The patch this nanobody covered lay mostly across the faces of neighbouring β-strands, where hydrophobic side chains sat among charged ones. It belonged to a DUF2796 domain-containing protein from Gammaproteobacteria.

The target sequence was: MNSKHFAMLLLVPLATVALTPANGADESPPPSAASLKVTDRGPLIFIEFQAPVEAIAGASEGKLEGAAALEIAEGIIKKLRKIRPANTSSRAQCKILSGEAEARPSEDEEGDHRVDVMGMWVMECQKPPLLKYLDISLFKAMPAVNAIDAYYFSDTAQIFKRLTPASKRLSW

The starting nanobody was: EVQLVESGGGLVQAGGSLRLSCVASGIIISSSPMAWYRQPPGNERDWVATILDENPFYADSVKGRFTVSRDNAKNTLYLQMNSLEPEDTATYYCWDPDKNIWGQGTLVTVSS

The predicted pose of the binder on its target:
């Protein structure tokens, strides 16, 4: 019996937010609009990028909708299909098996239509235990993207790091 | 007992289509990546396709011809294979990498 009814989430109290009160200093920053998910399953490593077109194109014109958003997304998708998404240690002996990119419709919190860009890559490593990091190389294709919230998932670890053009290594 | 069981293989002419099924029992596959591999005669297993959450991934040799999907209500992984070529001849296996469980395979033979 599948239930799509997501019960109203009783959010955990914000006590954890209060654990790092830097008196008007750094609170937890809002999530980046761009995200990267790395799923590590031994010899296969899956890399998934997602961001709204506005975040990739720059926010100078507000929301992008409809055919205009799709046209801009097509340009970004062409770049993503040509790019190597990350560099790795040669010791792990990794190669890219596949890479794709597409546009997907979505809605923001207000119910307004938007277009997200997805990039999806599969990497195969012959020495998986020697793979300890990815140096993300996506920023060069997307100069307006200043941060990517990166997540790494394996059988034994879950790691989060906000990447920037100056700090683009996701390690585990 | 935990099993993955493939079915749907057979003999088909080039240009034809087949749909493979992989039924899981003893595990739930809806929340994990699931993959299709194939082993051509006399060769090693090659990756074909993976579904991760709702995102499919394909080997370059099958893009545009094959579609991976799953039906969570039936706990079943599918591979729709269209425009089959003789080079697609292989034993096809499904794999749950989280549990490291392989099926027994189903043979697909594509005649020219």
């Amino acid at each position: 019996m599948n239930s799509k009814h997501f019960a109203m989430l009783l959010l955990v109290p914000l006590a954890t937010v209060a654990l790092t009160p830097a008196n008007g200093a750094d609170e937890s920053p809002p999530p980046s609009a761009a995200s990267l998910k790395v799923t590590d399953r031994g010899p296969l490593i899956f890399i998934e990028f997602q961001a709204p077109v506005e975040a990739i194109a720059g926010a100078s014109e507000g929301k992008l909708e409809g055919a205009a958003a799709l046209e801009i997304a097509e340009g970004i998708i062409k770049k993503l299909r040509k790019i190597r998404p990350a560099n790795t240690s040669s010791r792990a002996q990794c190669k890219i098996l596949s890479g794709e990119a597409e546009a997907r419709p979505s809605e923001d919190e207000e119910g307004d239509h938007r277009v997200d860009v997805m990039g999806m890559w599969v990497m195969e490593c012959q020495k998986p235990p020697l793979l300890k990091y990815l140096d993300i190389s996506l920023f060069k294709a997307m100069p307006a993207v200043n941060a990517i919230d990166a997540y790494y998932f394996s059988d034994t670890a879950q790691i989060f790091k906000r990447l920037t053009p100056a700090s683009k290594r996701l390690s585990w | 007992e935990v099993q993955l069981v493939e079915s749907g293989g057979g003999l088909v002419q080039a240009g034809g289509s087949l749909r493979l099924s992989c039924v899981a029992s003893g595990i739930i596959i809806s929340s994990s990546p699931m993959a299709w591999y194939r082993q051509p005669p006399g060769n090693e297993r090659d990756w074909v396709a993976t579904i991760l959450d709702e995102n499919p991934f394909y080997a370059d040799s099958v893009k545009g011809r094959f579609t991976v999907s799953r039906d969570n209500a039936k706990n079943t992984l599918y591979l729709q294979m269209n425009s089959l070529e003789p080079e697609d001849t292989a034993t096809y296996y499904c794999w749950d990498p989280d549990k490291n469980i392989w099926g027994q395979g189903t043979l697909v033979t594509v005649s020219s």

Every structure and effect reported here came from computer prediction, and nothing was measured. Residues are numbered sequentially along each chain, without an antibody scheme. Each candidate was built from, and compared with, the best design up to that point, called the working design.

At the outset, the binder's framework residue W47 lay against target L44, L97, S98 and V122. CDR2 covered target F46 and its neighbours, while CDR3 met target R41.

The first candidate was A59L, at a CDR2 alanine with no steady hold on the target. Relative to the starting design, it made the predicted interaction stronger, and it became the working design. The leucine had no steady contact either, although binder W95 now touched target L44. The benefit may have been indirect, and the contacts did not settle its cause.

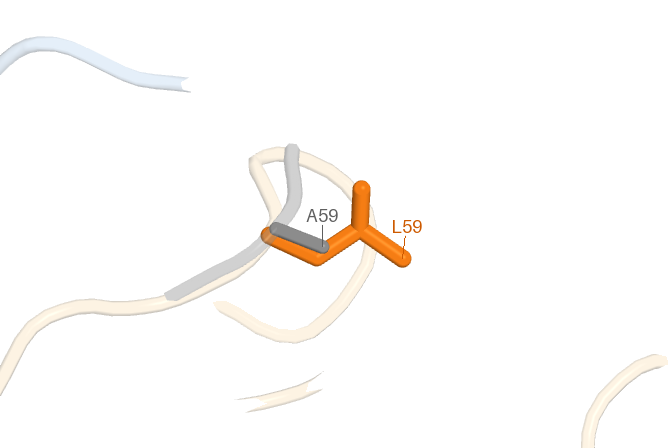
A59L is shown with the old side chain in gray and the new in orange; target residues, blue in these close-ups, were too distant to draw here. In every panel, a dashed line is a polar contact in that particular model; the text counts only contacts that most of the models share.

N55K replaced a CDR2 asparagine that hydrogen-bonded to target E48 and R104. With this change, the binder was expected to bind about equally well, and the lysine was not kept. It formed a salt bridge with E48, but the bond to R104 went, as did the contact between binder F57 and target W121. Gains and losses may have cancelled.

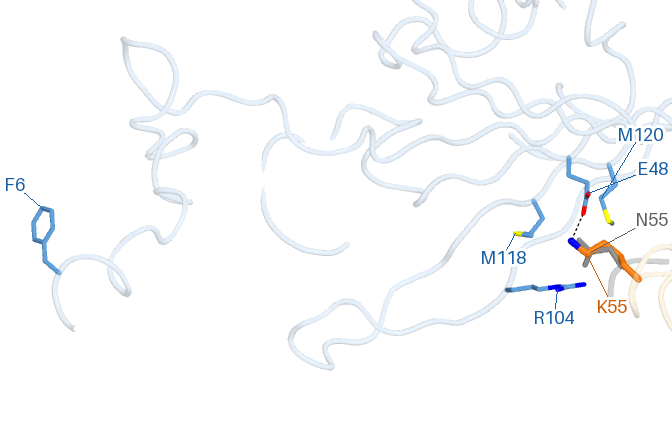
N55K is shown with target E48, R104, M118 and M120.

T50F/F57D changed two CDR2 residues. T50 rested on target F46, and F57 spread across target F46, E48, M120, W121 and V122. The predicted binding outlook was strongly negative. The model could not place this binder with confidence. A large ring at 50 might have crowded the interface, and aspartate at 57 would have traded an aromatic surface for a negative charge near E48, but this pair could not separate those effects.

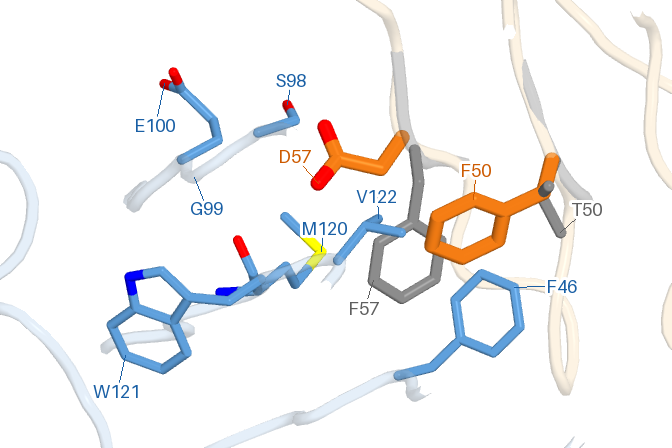
T50F/F57D is laid onto the earlier design's pose, with target F46, M120, W121 and V122.

Y58H/P97I came next. In CDR2, Y58 hydrogen-bonded through its backbone to target S98, and in CDR3, P97 leaned on target R41. With both replacements in place, predicted binding was stronger, and this became the working design. The new residues kept those same contacts. Binder D60 gained hydrogen bonds to the backbone of target L97 and G99, while binder W95 left target L44. A closer fit along that stretch of target backbone may have helped, though neither replacement could be credited alone.

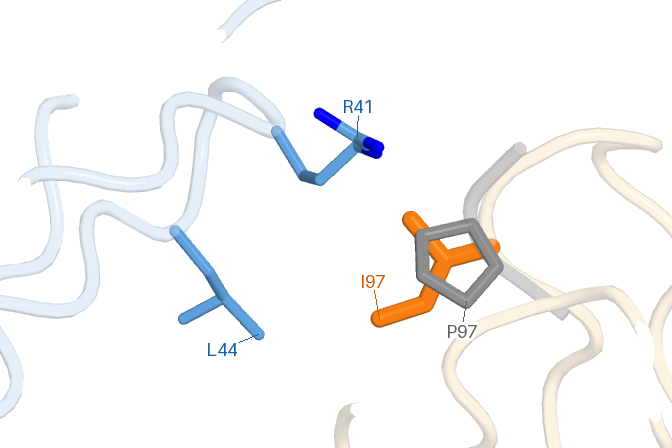
P97I is shown with target R41 and L44.

D53I/L59S replaced a CDR2 aspartate that formed a salt bridge with target K37, along with the leucine that now grazed target L97 and S98. Carrying this pair, the binder was predicted to fall far short of the working design. It adopted a different pose, with I53 against target E100, A101, E102 and M120, and S59 making no steady contact. Losing the charge pair may have removed an anchor, although the serine could also have contributed.

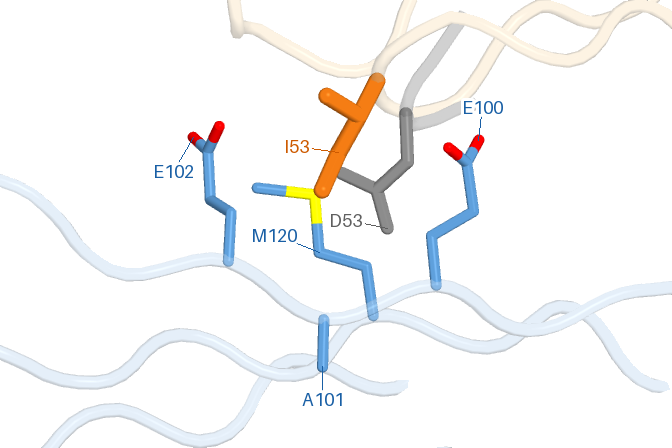
D53I is shown with target E100, A101, E102 and M120, the old binder laid onto the new pose.

F57W enlarged the binder ring that lay over target F46, E48, M120 and V122. Predicted binding held steady, and the working design stayed as it was. Tryptophan covered the same residues. Binder D60 and K63 gained hydrogen bonds to target S98, while binder N55 lost its bond to target E48. There seemed to be room for a bigger aromatic here, but no net reward.

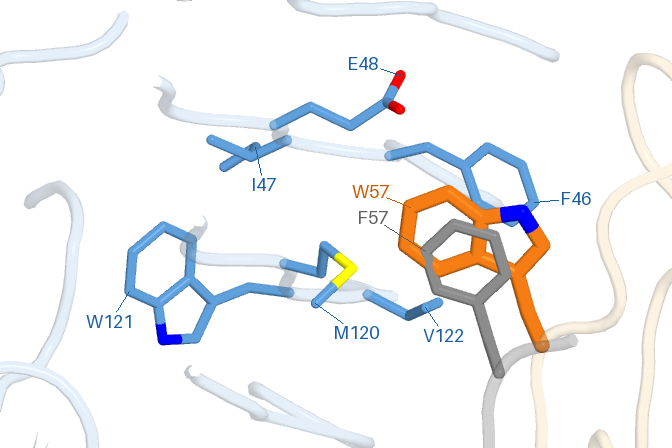
F57W is shown with target F46, E48, M120 and V122.

T50F was then tried by itself, replacing the threonine that touched target F46. It made the predicted interaction far weaker, and again no reliable pose emerged. This replacement was therefore enough to cause a drop like that of T50F/F57D, leaving the aspartate's effect unknown. The space against F46 was probably too tight for a phenyl ring.

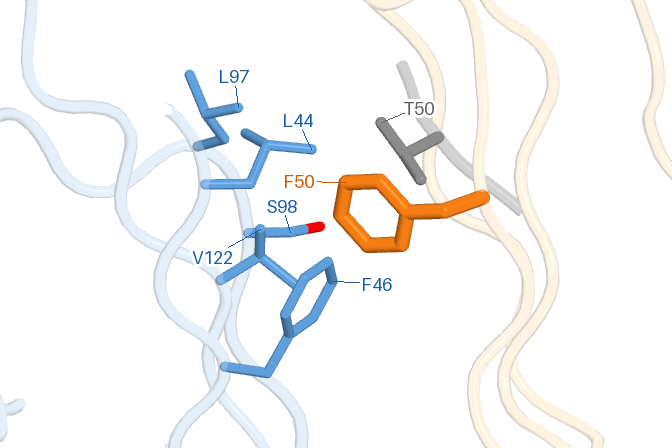
T50F is shown with target L44, F46, L97, S98 and V122.

N55K/F57Y changed two binder residues beside target E48. N55 hydrogen-bonded to it, and F57 touched it along with target F46, M120 and V122. With these changes, the binder was expected to bind better, and both entered the working design. K55 formed a salt bridge with E48, and Y57 hydrogen-bonded to the same glutamate while staying on F46 and V122, though no longer on M120. Binder K63 also gained a bond to target S98.

Tyrosine suited this boundary, offering a ring for the hydrophobic side and a hydroxyl for the charged side. N55K had been neutral in an earlier design, which suggested that the tyrosine or the combination mattered, but F57Y was never tried alone.

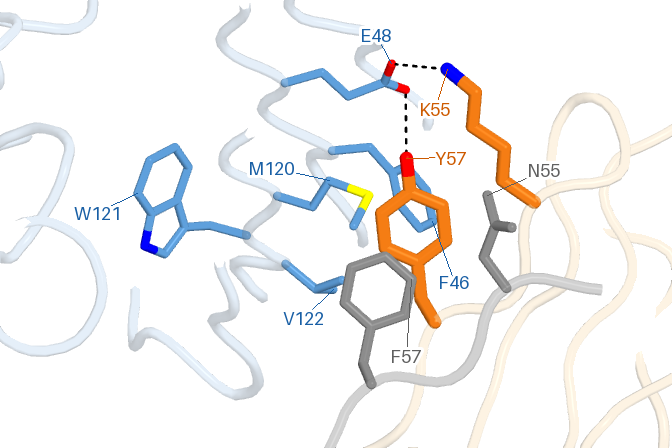
N55K/F57Y is shown with target F46, E48, M120 and V122.

D98W replaced the CDR3 aspartate that formed a salt bridge with target R41. The computed outlook for binding was strongly negative. Tryptophan lay against target R41 and D155, and binder K55 ended up near the like charge of target R104. The ring's contacts apparently could not make up for the lost charge pair.

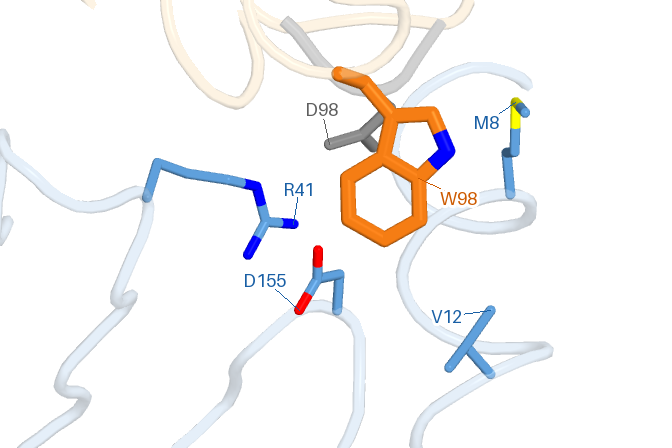
D98W is shown with target M8, V12, R41 and D155.

L59W/I97R altered binder L59, which by now nestled against target L97, and binder I97, which rested on target R41. With this pair in place, predicted binding was far weaker. The pose shifted, neither new residue held a steady contact, and binder D53 lost its salt bridge to target K37. Arginine might have been repelled by R41, or tryptophan might have been too bulky.

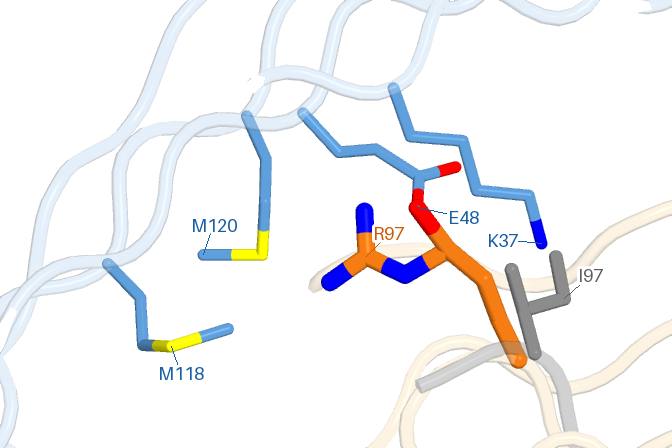
I97R is shown with target K37, E48, M118 and M120, the old binder laid onto the new pose.

L52Y/L59F put aromatic rings in place of two CDR2 leucines: L52, which lay on target T39 and F46, and L59, on target L97. The binder was predicted to underperform the working design by a wide margin. Its placement was too uncertain to read contacts from. Crowding was plausible at either position.

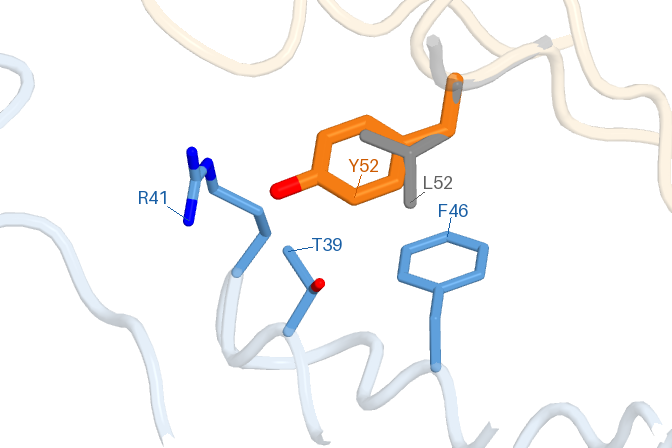
L52Y is laid onto the earlier design's pose, with target T39, R41 and F46.

D98G removed the binder side chain that paired with target R41. Predicted binding deteriorated, though less than with D98W. Glycine made no steady contact, so the missing salt bridge was the simplest explanation, perhaps joined by extra flexibility in the loop.

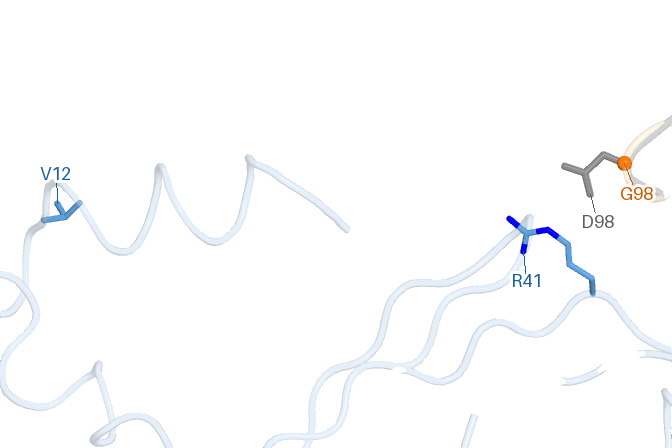
D98G is shown with target V12 and R41.

Y57Q/L59I replaced the binder tyrosine that engaged target F46, V122 and E48, and the leucine beside target L97. Together they made the modelled interaction far weaker. The binder shifted, bringing Q57 to target S98, E100 and M120 and leaving I59 without a steady partner. Binder T50 and L52 both came off target F46, and binder D53 sat between an attraction to target R104 and a repulsion from target E102. The ring at 57 may have helped hold CDR2 over F46, though the isoleucine's part was unresolved.

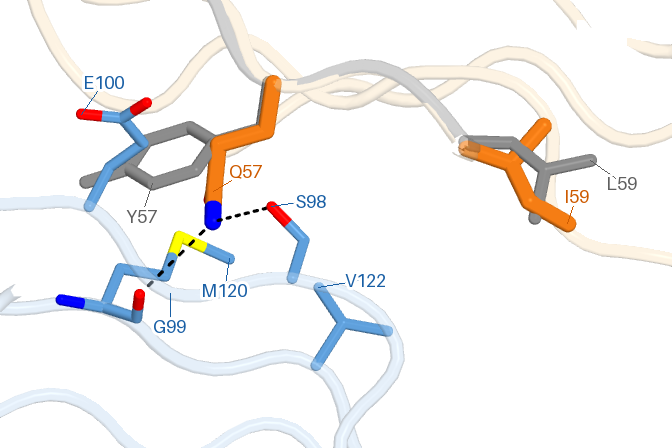
Y57Q/L59I is shown with target S98, E100, M120 and V122, the old binder laid onto the new pose.

L52W changed only the binder leucine that spanned target T39 and F46. With this replacement, the binder was expected to bind worse. Tryptophan kept T39 but lost F46, and the neighbouring binder D53 lost its salt bridge to target K37. The larger ring probably nudged this part of CDR2 out of place.

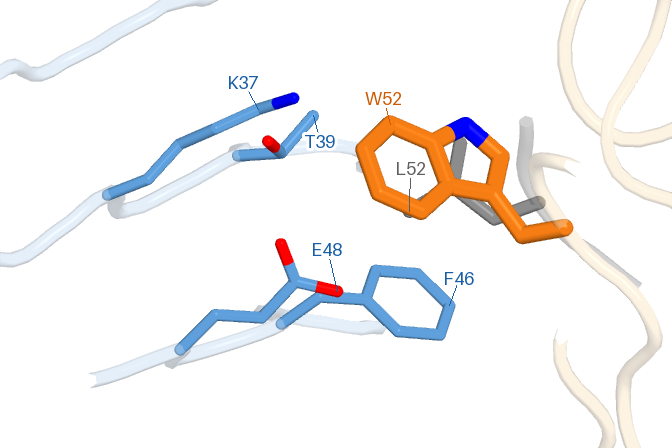
L52W is shown with target K37, T39, F46 and E48.

D98E lengthened the binder's acidic partner for target R41 by one methylene group. The predicted binding outlook was negative. The salt bridge survived, but the glutamate also came close to target D155, another negative charge. Reach seemed to matter as well as charge, since the shorter aspartate met R41 without that repulsion.

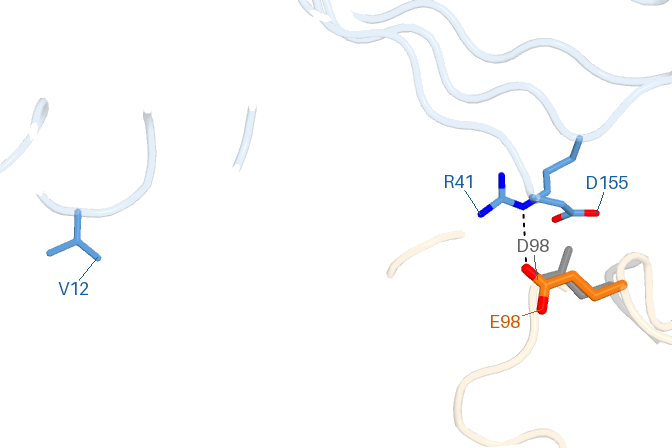
D98E is shown with target V12, R41 and D155.

L52W/D98Y replaced both the binder leucine over target T39 and F46 and the aspartate paired with target R41. With these in place, predicted binding was far weaker, and the model found no dependable arrangement for the complex. The drop exceeded that of L52W alone, suggesting that the tyrosine added a cost, probably by giving up the salt bridge.

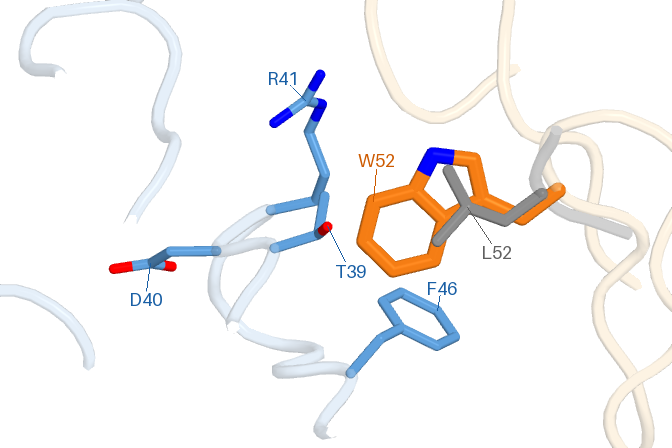
L52W is laid onto the earlier design's pose, with target T39, D40, R41 and F46.

L52Y/D98S changed the same binder positions, again at the contacts with target T39, F46 and R41. This binder was predicted to trail the working design by a long way. Y52 stayed on T39 and F46 and even hydrogen-bonded to T39, but S98 of the binder only brushed R41. Binder Y57 lost its bond to target E48, and binder D60 let go of target S98 and G99. A new local bond evidently did not offset the wider losses, which could not be assigned to either replacement.

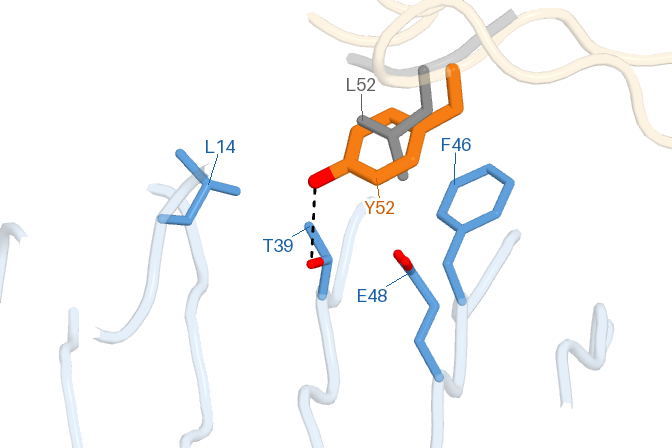
L52Y is shown with target L14, T39, F46 and E48.

T50A/I97F shrank the binder threonine on target F46 and enlarged the isoleucine on target R41. Predicted binding declined. Alanine still touched F46, and phenylalanine reached target L44 and F46 as well as R41. The contacts did not explain the result, but they showed that touching more of the target was no guarantee of a better prediction.

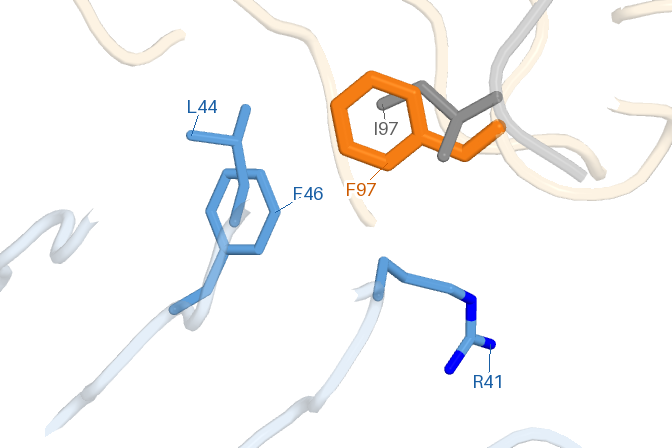
T50A/I97F is represented by I97F, shown with target R41, L44 and F46.

The best design overall was the one reached with N55K/F57Y, carrying N55K/F57Y/Y58H/A59L/P97I relative to the start. Its predicted binding was far better than that of the starting nanobody, and its interface was modelled with confidence.

Its sequence was: EVQLVESGGGLVQAGGSLRLSCVASGIIISSSPMAWYRQPPGNERDWVATILDEKPYHLDSVKGRFTVSRDNAKNTLYLQMNSLEPEDTATYYCWDIDKNIWGQGTLVTVSS

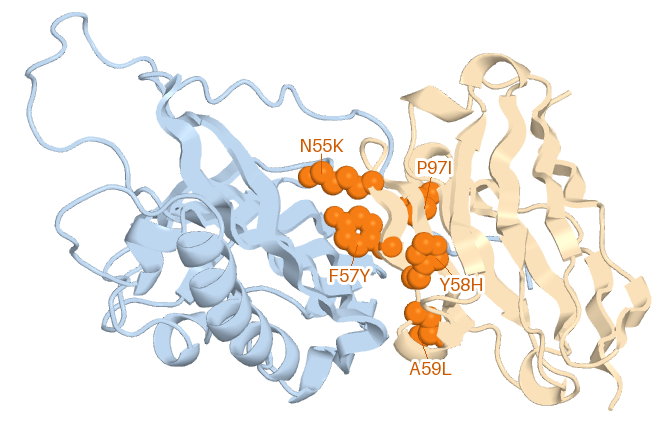
The final complex is shown with the target in pale blue, the binder in pale orange and the side chains that differ from the start as orange spheres.

The predictions favored a binder that covered the hydrophobic patch around target L44, F46, L97 and V122 with closely fitted side chains. That meant the unchanged W47, a compact threonine at 50, leucines at 52 and 59, and an aromatic at 57. Tyrosine there could also hydrogen-bond to target E48.

Around that core, they favored matched charges: binder D53 for target K37, K55 for target E48, K63 for target E100 and a short acid, D98, for target R41. Isoleucine at binder position 97 gave R41 a nonpolar neighbour, while binder H58, D60 and K63 hydrogen-bonded along target L97 to G99.

The clearest things to avoid were phenylalanine at binder position 50, tryptophan at 52 and the substitutes tried for D98, including glutamate, which strayed close to target D155. Removing the acid at 53 or the ring at 57, moving away from leucine at 59, and putting arginine at 97 also went with poor predictions, although each was seen only alongside another replacement.